# Reading a nanobody interface on a PTS EIIA domain, one variant at a time

A histidine stands out on this face of the target, set beside a greasy patch of leucine, isoleucine and methionine, with a tyrosine and an arginine nearby. The protein is a PTS EIIA type-2 domain-containing protein from Lactobacillales, and domains of this family relay phosphoryl groups during bacterial sugar uptake. The binder is a nanobody. All structures and binding effects described here are computed, and none has been tested in the laboratory.

Target sequence: MKTNFIIQTHLTKCTSKISVLESLAGVLAEQVHQPYEEVFESLMARESVSDTALENGLALPHLISKNCQVAQVCIATLEEEVVDWICLDASKVELLLCLIIPRNYSEQTEGISQMIAVIQAVADSHFVESIRGLTAESVKEKLVERLENG

Starting nanobody: QVQLQESGGGLVQAGGSLRLSCAASERLSSIYAMGWFRQGPGKEREFAAAIFIRLGLPYYADSVKGRFTISRDNDKNTVYLQMNSLKPDDTAVYYCAALLPGSKNKPGFAGSYDYWGQGTQVTVSS

Here is the predicted structure of the unmutated complex.
Amino acid sequence: MKTNFIIQTHLTKCTSKISVLESLAGVLAEQVHQPYEEVFESLMARESVSDTALENGLALPHLISKNCQVAQVCIATLEEEVVDWICLDASKVELLLCLIIPRNYSEQTEGISQMIAVIQAVADSHFVESIRGLTAESVKEKLVERLENG
Amino acid sequence: QVQLQESGGGLVQAGGSLRLSCAASERLSSIYAMGWFRQGPGKEREFAAAIFIRLGLPYYADSVKGRFTISRDNDKNTVYLQMNSLKPDDTAVYYCAALLPGSKNKPGFAGSYDYWGQGTQVTVSS
Repeated sequence: MKTNFIIQTHLTKCTSKISVLESLAGVLAEQVHQPYEEVFESLMARESVSDTALENGLALPHLISKNCQVAQVCIATLEEEVVDWICLDASKVELLLCLIIPRNYSEQTEGISQMIAVIQAVADSHFVESIRGLTAESVKEKLVERLENG
Repeated sequence: QVQLQESGGGLVQAGGSLRLSCAASERLSSIYAMGWFRQGPGKEREFAAAIFIRLGLPYYADSVKGRFTISRDNDKNTVYLQMNSLKPDDTAVYYCAALLPGSKNKPGFAGSYDYWGQGTQVTVSS
């Protein structure tokens, strides 16, 4: 079973929404082989439309990448509390699942089925609640378990 | 060339609900994202909601989060906007739009969209 579509990172020295997205952009720029500024602009363009914070401390930033050939999800945990990024249920953001979306995809694009399953999983409040407070590895294990059972 | 036809608009009292439909002349699988934009009296056109068609991934403007739901039915080549808890400020002409693959990829921005419907009027009375 393929899990190469899930990457993990732990963000430090980030205490604001903007600093989290700056740090995330650095990680993602290396992952997708794009200049930092392009990746940061993509993340910020998505957030400027509407906040990606959902519930139970979960946010879903989006990167639309011209270079990536595989739909991917980045699990990003935060070392510091982020006080200015608030979910719909008033919880503070503590976990990111960043969707790395190919700019153009086809029937042959890898990771699309897995990304659809992740999107469906995070629409389930019980699932989102179940991953709260977990390590990135434990979140990955729960995502993989859901994909295998789906 | 994609042609889009909106329907489902009308007059509704505040607190009420409406469901908008947007039928596409092409299969939805050939479209990257579809969106709803709205233009109220004396206002600029603004984003309301969009959906990445293949992923089923919705976007919502903050002003409509929790009240509006976008969905699609690939078999009917149709995208829906379920609008609940309507407020007088939701009064607008609602436009459906389609964004093709490989184009500009910012579904929350009107300038990214390649094709537009003619609009359907939604009026919310107090």

The histidine is the target's His62. In the starting model, the binder's Leu57 packs on it and on the target's Leu99 and Ile119. Next door, the binder's Leu55 meets the target's Ile101, Tyr105, Ile112 and Met115. The binder's Tyr59 reaches the target's Arg46 and His62, while its Tyr32 and Arg54 sit around the target's Tyr105. Each variant below is compared with the parent, meaning the best design so far.

1. The first variant is Arg54Leu/Lys104Glu. In CDR2, Arg54 packs on the target's Tyr105 and Ile112 and hydrogen-bonds to the backbone of Ser106. Lys104, in CDR3, has no lasting contact. The Arg54Leu/Lys104Glu variant's affinity probably rises above the parent's, so both mutations carry forward. Leu54 now packs on the target's Tyr105, Ser106 and Glu107, and Glu104 still touches nothing steadily. Tyr32 loses its hydrogen bond to the backbone of Pro102. An uncharged side chain may simply suit this partly greasy spot better than arginine, though the two mutations are not separated.

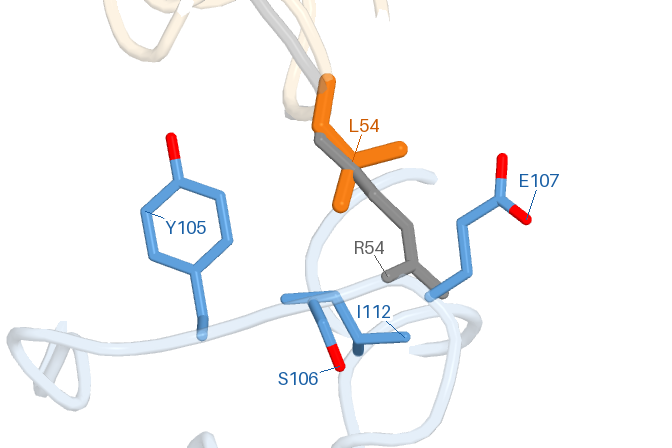
The Arg54Leu mutation beside the target's Tyr105, Ser106, Glu107 and Ile112, with the old side chain in gray, the new one in orange and the target's residues in blue. Only one of the repeated predictions is pictured each time, with dashes for its possible hydrogen bonds; some don't hold up in repeat predictions, and the text doesn't count them.

2. Next comes Ile31Phe/Leu57Phe. Ile31, in CDR1, makes no steady contact, whereas Leu57 in CDR2 packs on the target's His62, Leu99 and Ile119. Binding to the target after Ile31Phe/Leu57Phe: much reduced, tentatively. The parent stays. Phe57 keeps His62 and Ile119 and picks up Leu60, but gives up Leu99. The larger ring may be a poor fit where leucine sat, although Ile31Phe could also contribute.

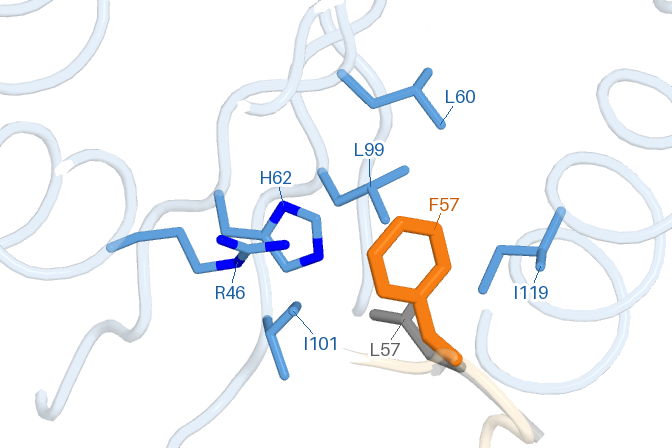
The Leu57Phe mutation, with the target's Arg46, Leu60, His62, Leu99, Ile101 and Ile119.

3. This variant combines Phe52Leu/Lys106Asp/Phe109Tyr. Phe52, in CDR2, packs on the target's Ile64. In CDR3, Phe109 packs on Ala45 and Val49, while Lys106 has no steady partner in this parent. With Phe52Leu/Lys106Asp/Phe109Tyr in place, the binder appears to outbind the parent, and all three mutations are kept. The contacts don't explain why: Leu52 only grazes the target's Tyr105, Asp106 grazes Val49, and Tyr109 has no steady contact at all.

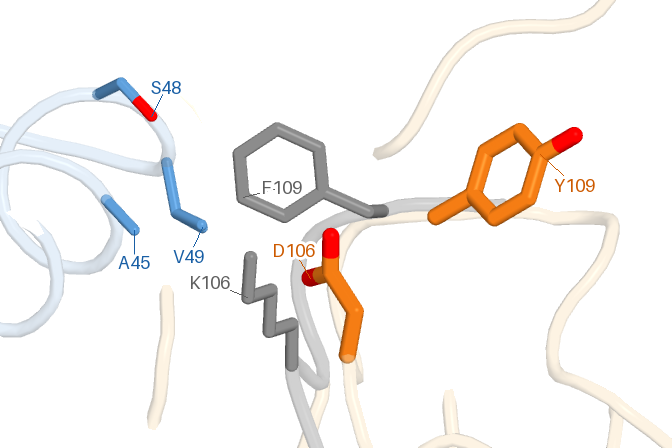
The Phe109Tyr and Lys106Asp mutations near the target's Ala45, Ser48 and Val49.

4. Here the variant is Tyr32Glu/Leu57Ile/Tyr59Phe. Tyr32, in CDR1, packs on the target's Tyr105; Leu57 holds His62, Leu99 and Ile119; Tyr59, in CDR2, packs on Arg46. So, the Tyr32Glu/Leu57Ile/Tyr59Phe variant versus the parent: weaker binding is predicted, and the variant is set aside. Glu32 has only a marginal contact with Tyr105, and Ile57 loses Leu99. Phe59 actually gains Val49 and Ser50, but the binder's Asp62 lets go of Ser50 and the backbone of Asp51. Replacing an aromatic ring with a charged chain probably costs packing against Tyr105, but the three effects can't be told apart.

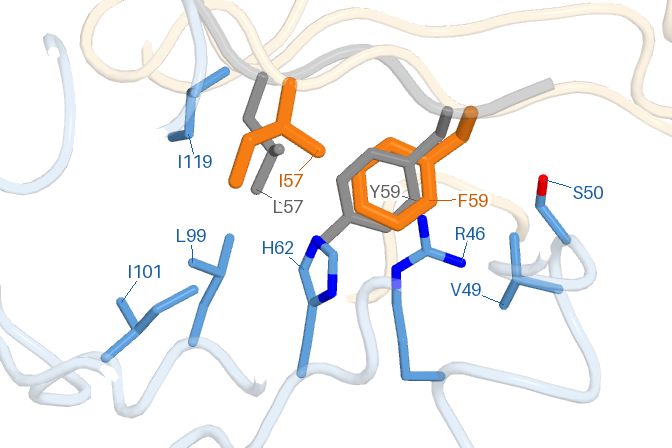
The Leu57Ile and Tyr59Phe mutations, with the target's Arg46, Val49, Ser50, His62, Leu99, Ile101 and Ile119.

5. The next variant is Tyr32Glu/Leu55His/Pro58Leu. Tyr32 again packs on the target's Tyr105. Leu55 is surrounded by Ile101, Tyr105, Ile112, Met115 and Ile119, and Pro58, also in CDR2, only brushes Arg46. Given Tyr32Glu/Leu55His/Pro58Leu, the model would expect binding that is strongly diminished. The parent stands. The model can't place this variant reliably, so there are no new contacts to interpret. Putting a polar histidine among so many greasy side chains is a plausible part of the problem.

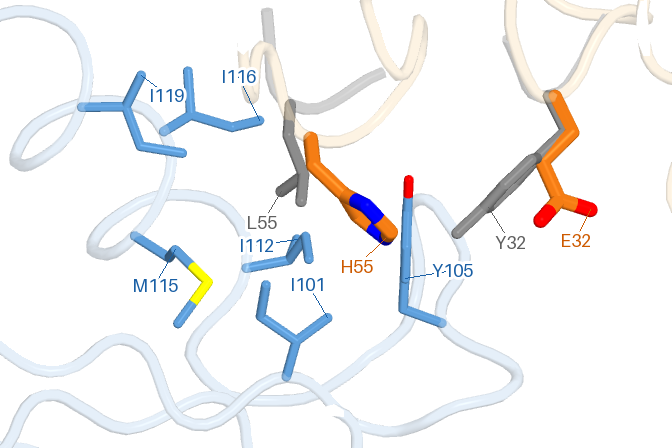
The Leu55His and Tyr32Glu mutations, laid onto the parent's pose, with the target's Ile101, Tyr105, Ile112, Met115, Ile116 and Ile119.

6. Leu54Arg/Asp106Pro returns position 54 to its starting residue. Leu54 packs on the target's Tyr105, Ser106, Glu107 and Ile116, and Asp106 has a faint contact with Val49. The Leu54Arg/Asp106Pro variant's affinity probably sinks far below the parent's, so neither mutation is kept. Arg54 retains only Tyr105, while Pro106 packs more firmly on Val49. Arginine's charge probably sits less comfortably near Ile116 than leucine does, but Asp106Pro is a second possible cause.

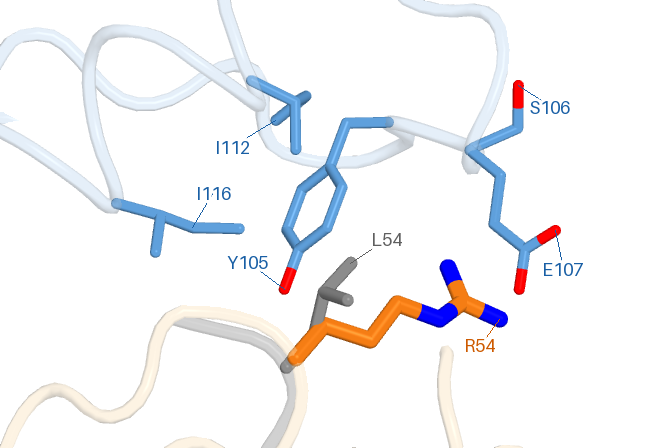
The Leu54Arg mutation beside the target's Tyr105, Ser106, Glu107, Ile112 and Ile116.

7. The variant now is Tyr32Asn/Glu104Arg. Tyr32 packs on the target's Tyr105, and Glu104 has no steady contact. Binding to the target after Tyr32Asn/Glu104Arg: reduced, tentatively. The parent is unchanged. Asn32 just skims Tyr105, and Arg104 is as detached as the glutamate was. The smaller, ringless asparagine likely offers less to Tyr105, though the charge reversal at 104 may matter too.

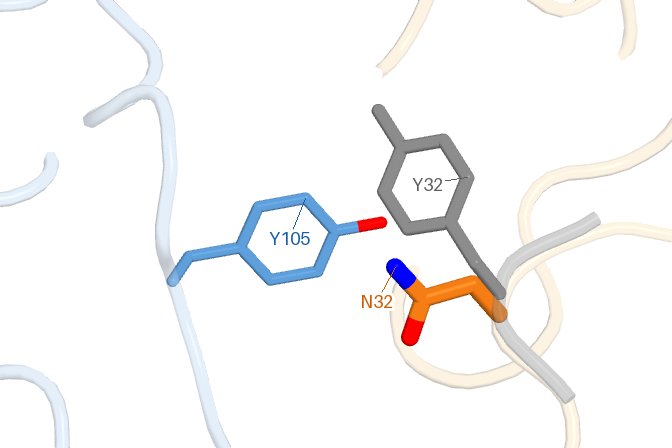
The Tyr32Asn mutation, with the target's Tyr105.

8. Leu52Phe/Leu57Phe/Leu100Ala follows. Leu52 grazes the target's Tyr105, Leu57 packs on His62, Leu99 and Ile119, and Leu100, in CDR3, has no steady contact. With Leu52Phe/Leu57Phe/Leu100Ala in place, the binder appears to underperform the parent by a wide margin, and the parent remains. The contacts alone would not suggest this. Phe57 holds all three old partners and adds Leu60, and Tyr59 gains hydrogen bonds to Arg46 and His62. Crowding from the larger rings is one possible explanation.

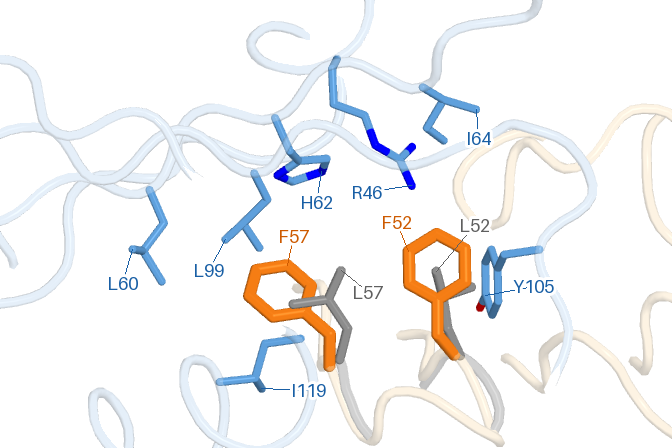
The Leu57Phe and Leu52Phe mutations, with the target's Arg46, Leu60, His62, Ile64, Leu99, Tyr105 and Ile119.

9. Three CDR2 positions change in Leu52Val/Leu54Val/Gly56Tyr. Leu52 skims the target's Tyr105, Leu54 packs on Tyr105, Ser106, Glu107 and Ile116, and Gly56 lies lightly against Ile119. So, the Leu52Val/Leu54Val/Gly56Tyr variant versus the parent: the variant is predicted to bind less tightly, and it is dropped. Val54 keeps Tyr105 and Glu107 but loses Ser106 and Ile116. Tyr56 adds only a light touch on Gln120, and neighboring Leu55 loses Ile119. Valine is shorter than leucine, which may account for the missing reach at 54.

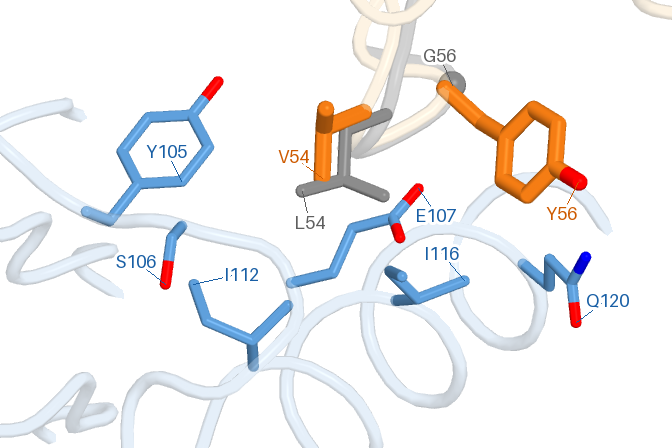
The Leu54Val and Gly56Tyr mutations, with the target's Tyr105, Ser106, Glu107, Ile112, Ile116 and Gln120.

10. Leu55Asn/Leu57Asn changes two neighbors in the greasy patch. Leu55 packs on the target's Ile101, Tyr105, Ile112, Met115 and Ile119; Leu57 packs on His62, Leu99 and Ile119. Given Leu55Asn/Leu57Asn, the model would expect binding that is severely diminished, and the parent holds. No trustworthy placement emerges, so the new contacts are unknown. Polar asparagine is probably a poor match for these largely hydrophobic surroundings.

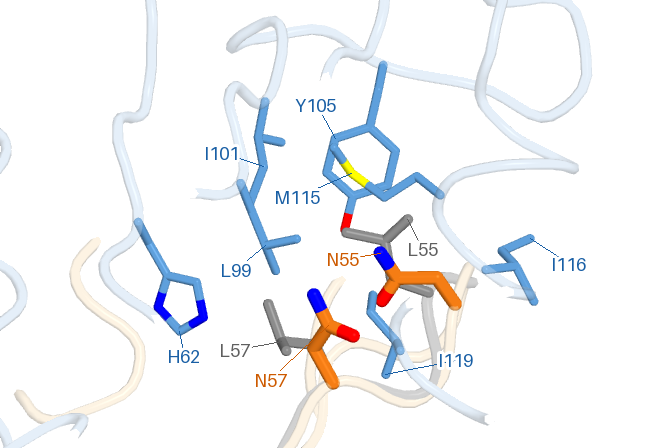
The Leu55Asn and Leu57Asn mutations, laid onto the parent's pose, with the target's His62, Leu99, Ile101, Tyr105, Met115, Ile116 and Ile119.

11. Tyr32Asn/Leu54Arg alters two residues that both pack on the target's Tyr105; Leu54 also reaches Ser106, Glu107 and Ile116. The Tyr32Asn/Leu54Arg variant's affinity probably falls well below the parent's, and neither mutation is retained. Asn32 barely meets Tyr105, and Arg54 keeps that residue alone. Tyr59 gains a hydrogen bond to His62, which doesn't compensate in the prediction. Less nonpolar packing around Tyr105 is the likely reason.

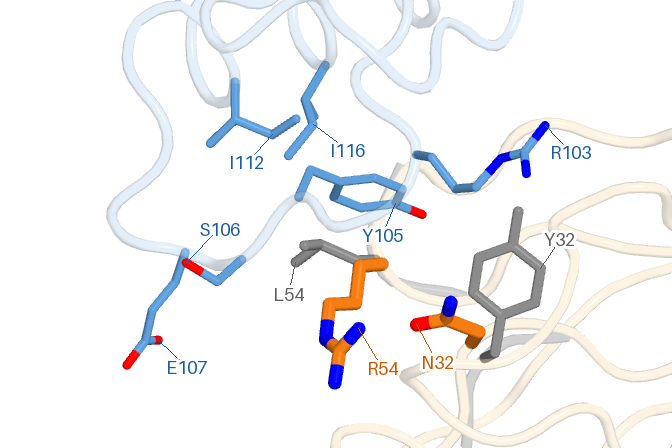
The Leu54Arg and Tyr32Asn mutations, with the target's Arg103, Tyr105, Ser106, Glu107, Ile112 and Ile116.

12. The variant is Tyr59Gln/Gly108Phe. Tyr59 packs on the target's Arg46, and Gly108, in CDR3, has a slight contact with Val49. Binding to the target after Tyr59Gln/Gly108Phe: improved, tentatively. Both mutations join the parent. Gln59 hydrogen-bonds to Arg46 and His62, and Phe108 packs on Arg46, Val49 and Ser50. Some older contacts go, including Phe47 on Val49. A polar side chain for polar partners, plus a ring where glycine had no side chain, plausibly outweighs those losses.

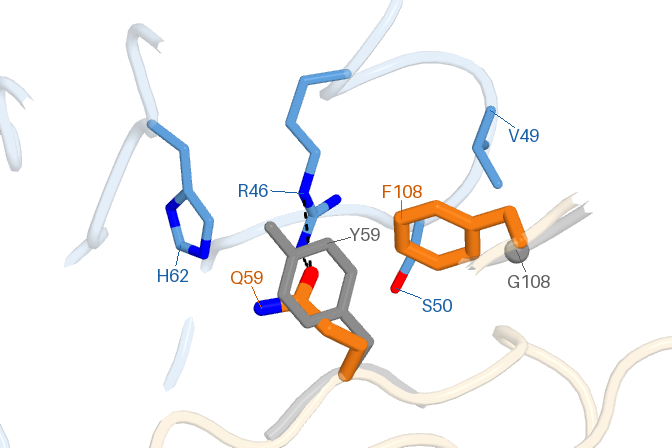
The Tyr59Gln and Gly108Phe mutations, with the target's Arg46, Val49, Ser50 and His62.

13. Leu54Arg/Phe108Ile starts from that updated parent. Leu54 packs on the target's Tyr105, Ser106, Glu107 and Ile116, and Phe108 on Arg46, Val49 and Ser50. With Leu54Arg/Phe108Ile in place, the binder appears to underperform the parent badly, so the parent stays. Arg54 packs on Tyr105 and Ile112 and hydrogen-bonds to the backbone of Ser106, as in the starting design. Ile108 holds Val49 and gains Ala45 but loses Arg46 and Ser50, and Gln59 loses both hydrogen bonds. The smaller, ringless isoleucine may cover less surface, but the share due to each mutation is unknown.

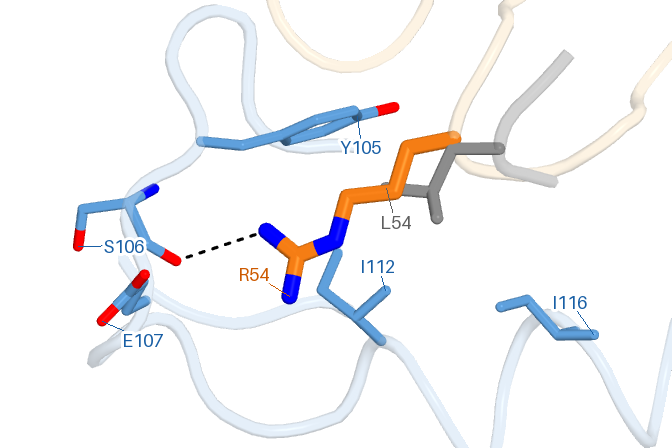
The Leu54Arg mutation, with the target's Tyr105, Ser106, Glu107, Ile112 and Ile116.

14. Tyr32Met/Leu55Val comes next. Tyr32 packs on the target's Tyr105, and Leu55 on Ile101, Tyr105, Ile112, Met115 and Ile119. So, the Tyr32Met/Leu55Val variant versus the parent: far weaker binding is predicted, and the variant is not adopted. Met32 still packs on Tyr105. Val55 gains Ile116 but loses Ile101 and Met115, perhaps because valine is smaller and fills less of the patch.

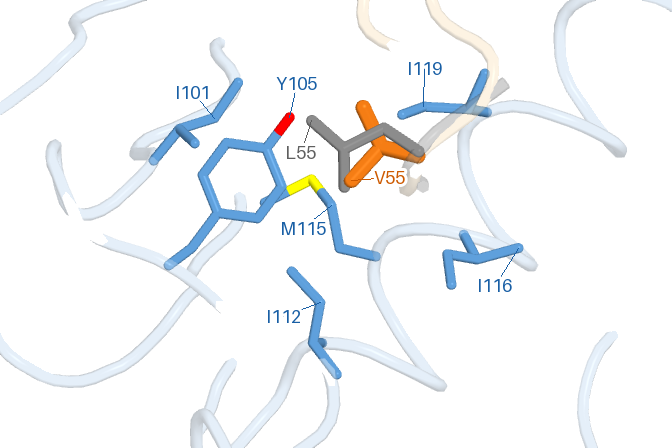
The Leu55Val mutation, with the target's Ile101, Tyr105, Ile112, Met115, Ile116 and Ile119.

15. Leu52Tyr/Leu55Val/Gly56Asp pairs the same valine with two other CDR2 changes. Leu52 grazes the target's Tyr105, Leu55 fills the greasy patch, and Gly56 lightly touches Ile119. Given Leu52Tyr/Leu55Val/Gly56Asp, the model would expect binding that is greatly diminished, and the parent survives. Val55 again loses Ile101 and Met115 while gaining Ile116. Tyr52 adds only a faint contact with Ile64, and Asp56 still just touches Ile119. The shorter valine is again a reasonable suspect, as is a charge placed beside Ile119.

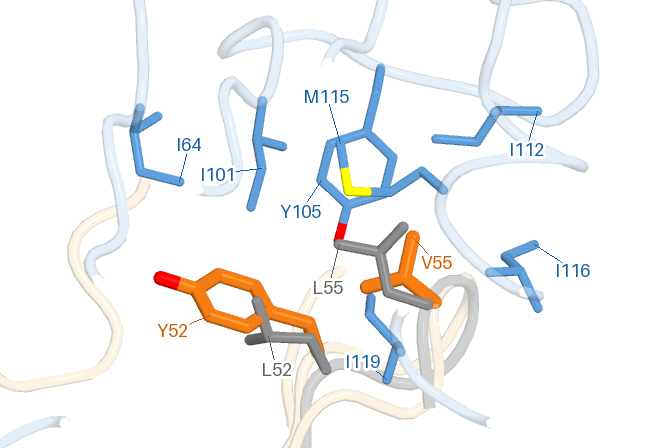
The Leu55Val and Leu52Tyr mutations, with the target's Ile64, Ile101, Tyr105, Ile112, Met115, Ile116 and Ile119.

The overall best is therefore the variant from paragraph 12. It carries Phe52Leu, Arg54Leu, Tyr59Gln, Lys104Glu, Lys106Asp, Gly108Phe and Phe109Tyr, and is predicted to bind far better than the starting nanobody.

Final nanobody: QVQLQESGGGLVQAGGSLRLSCAASERLSSIYAMGWFRQGPGKEREFAAAILILLGLPQYADSVKGRFTISRDNDKNTVYLQMNSLKPDDTAVYYCAALLPGSENDPFYAGSYDYWGQGTQVTVSS

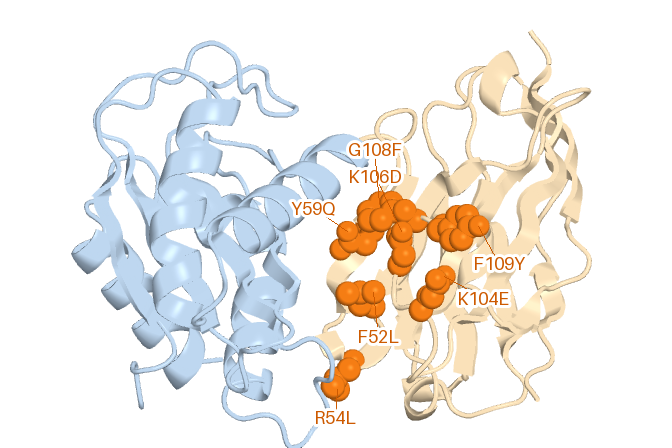
The whole final complex, with the target in pale blue, the binder in pale orange and the side chains that differ from the start as orange spheres.

What does this target want from a binder? The predictions favor leucines at binder positions 54, 55 and 57, facing the target's Tyr105, its isoleucines and Met115, and the His62–Leu99 area. Polar replacements at 55 and 57, arginine at 54, and even other hydrophobic residues at these positions all appear in variants with poorer predicted binding. Size and shape therefore seem to matter as well as greasiness. Tyr32 looks worth keeping against the target's Tyr105, since glutamate, asparagine and methionine all came with predicted losses, though always alongside other mutations.

Around the target's Arg46, the predictions favor glutamine at 59, able to hydrogen-bond, and an aromatic phenylalanine at 108. Those two arrived together, so their credit is shared. Leucine at 52 also belongs to the best design, but its light contacts offer little explanation. The things to avoid are polar or charged side chains against the greasy patch, and shortened or oversized ones where leucine already fits. Because every variant combined mutations, these remain preferences to test one at a time.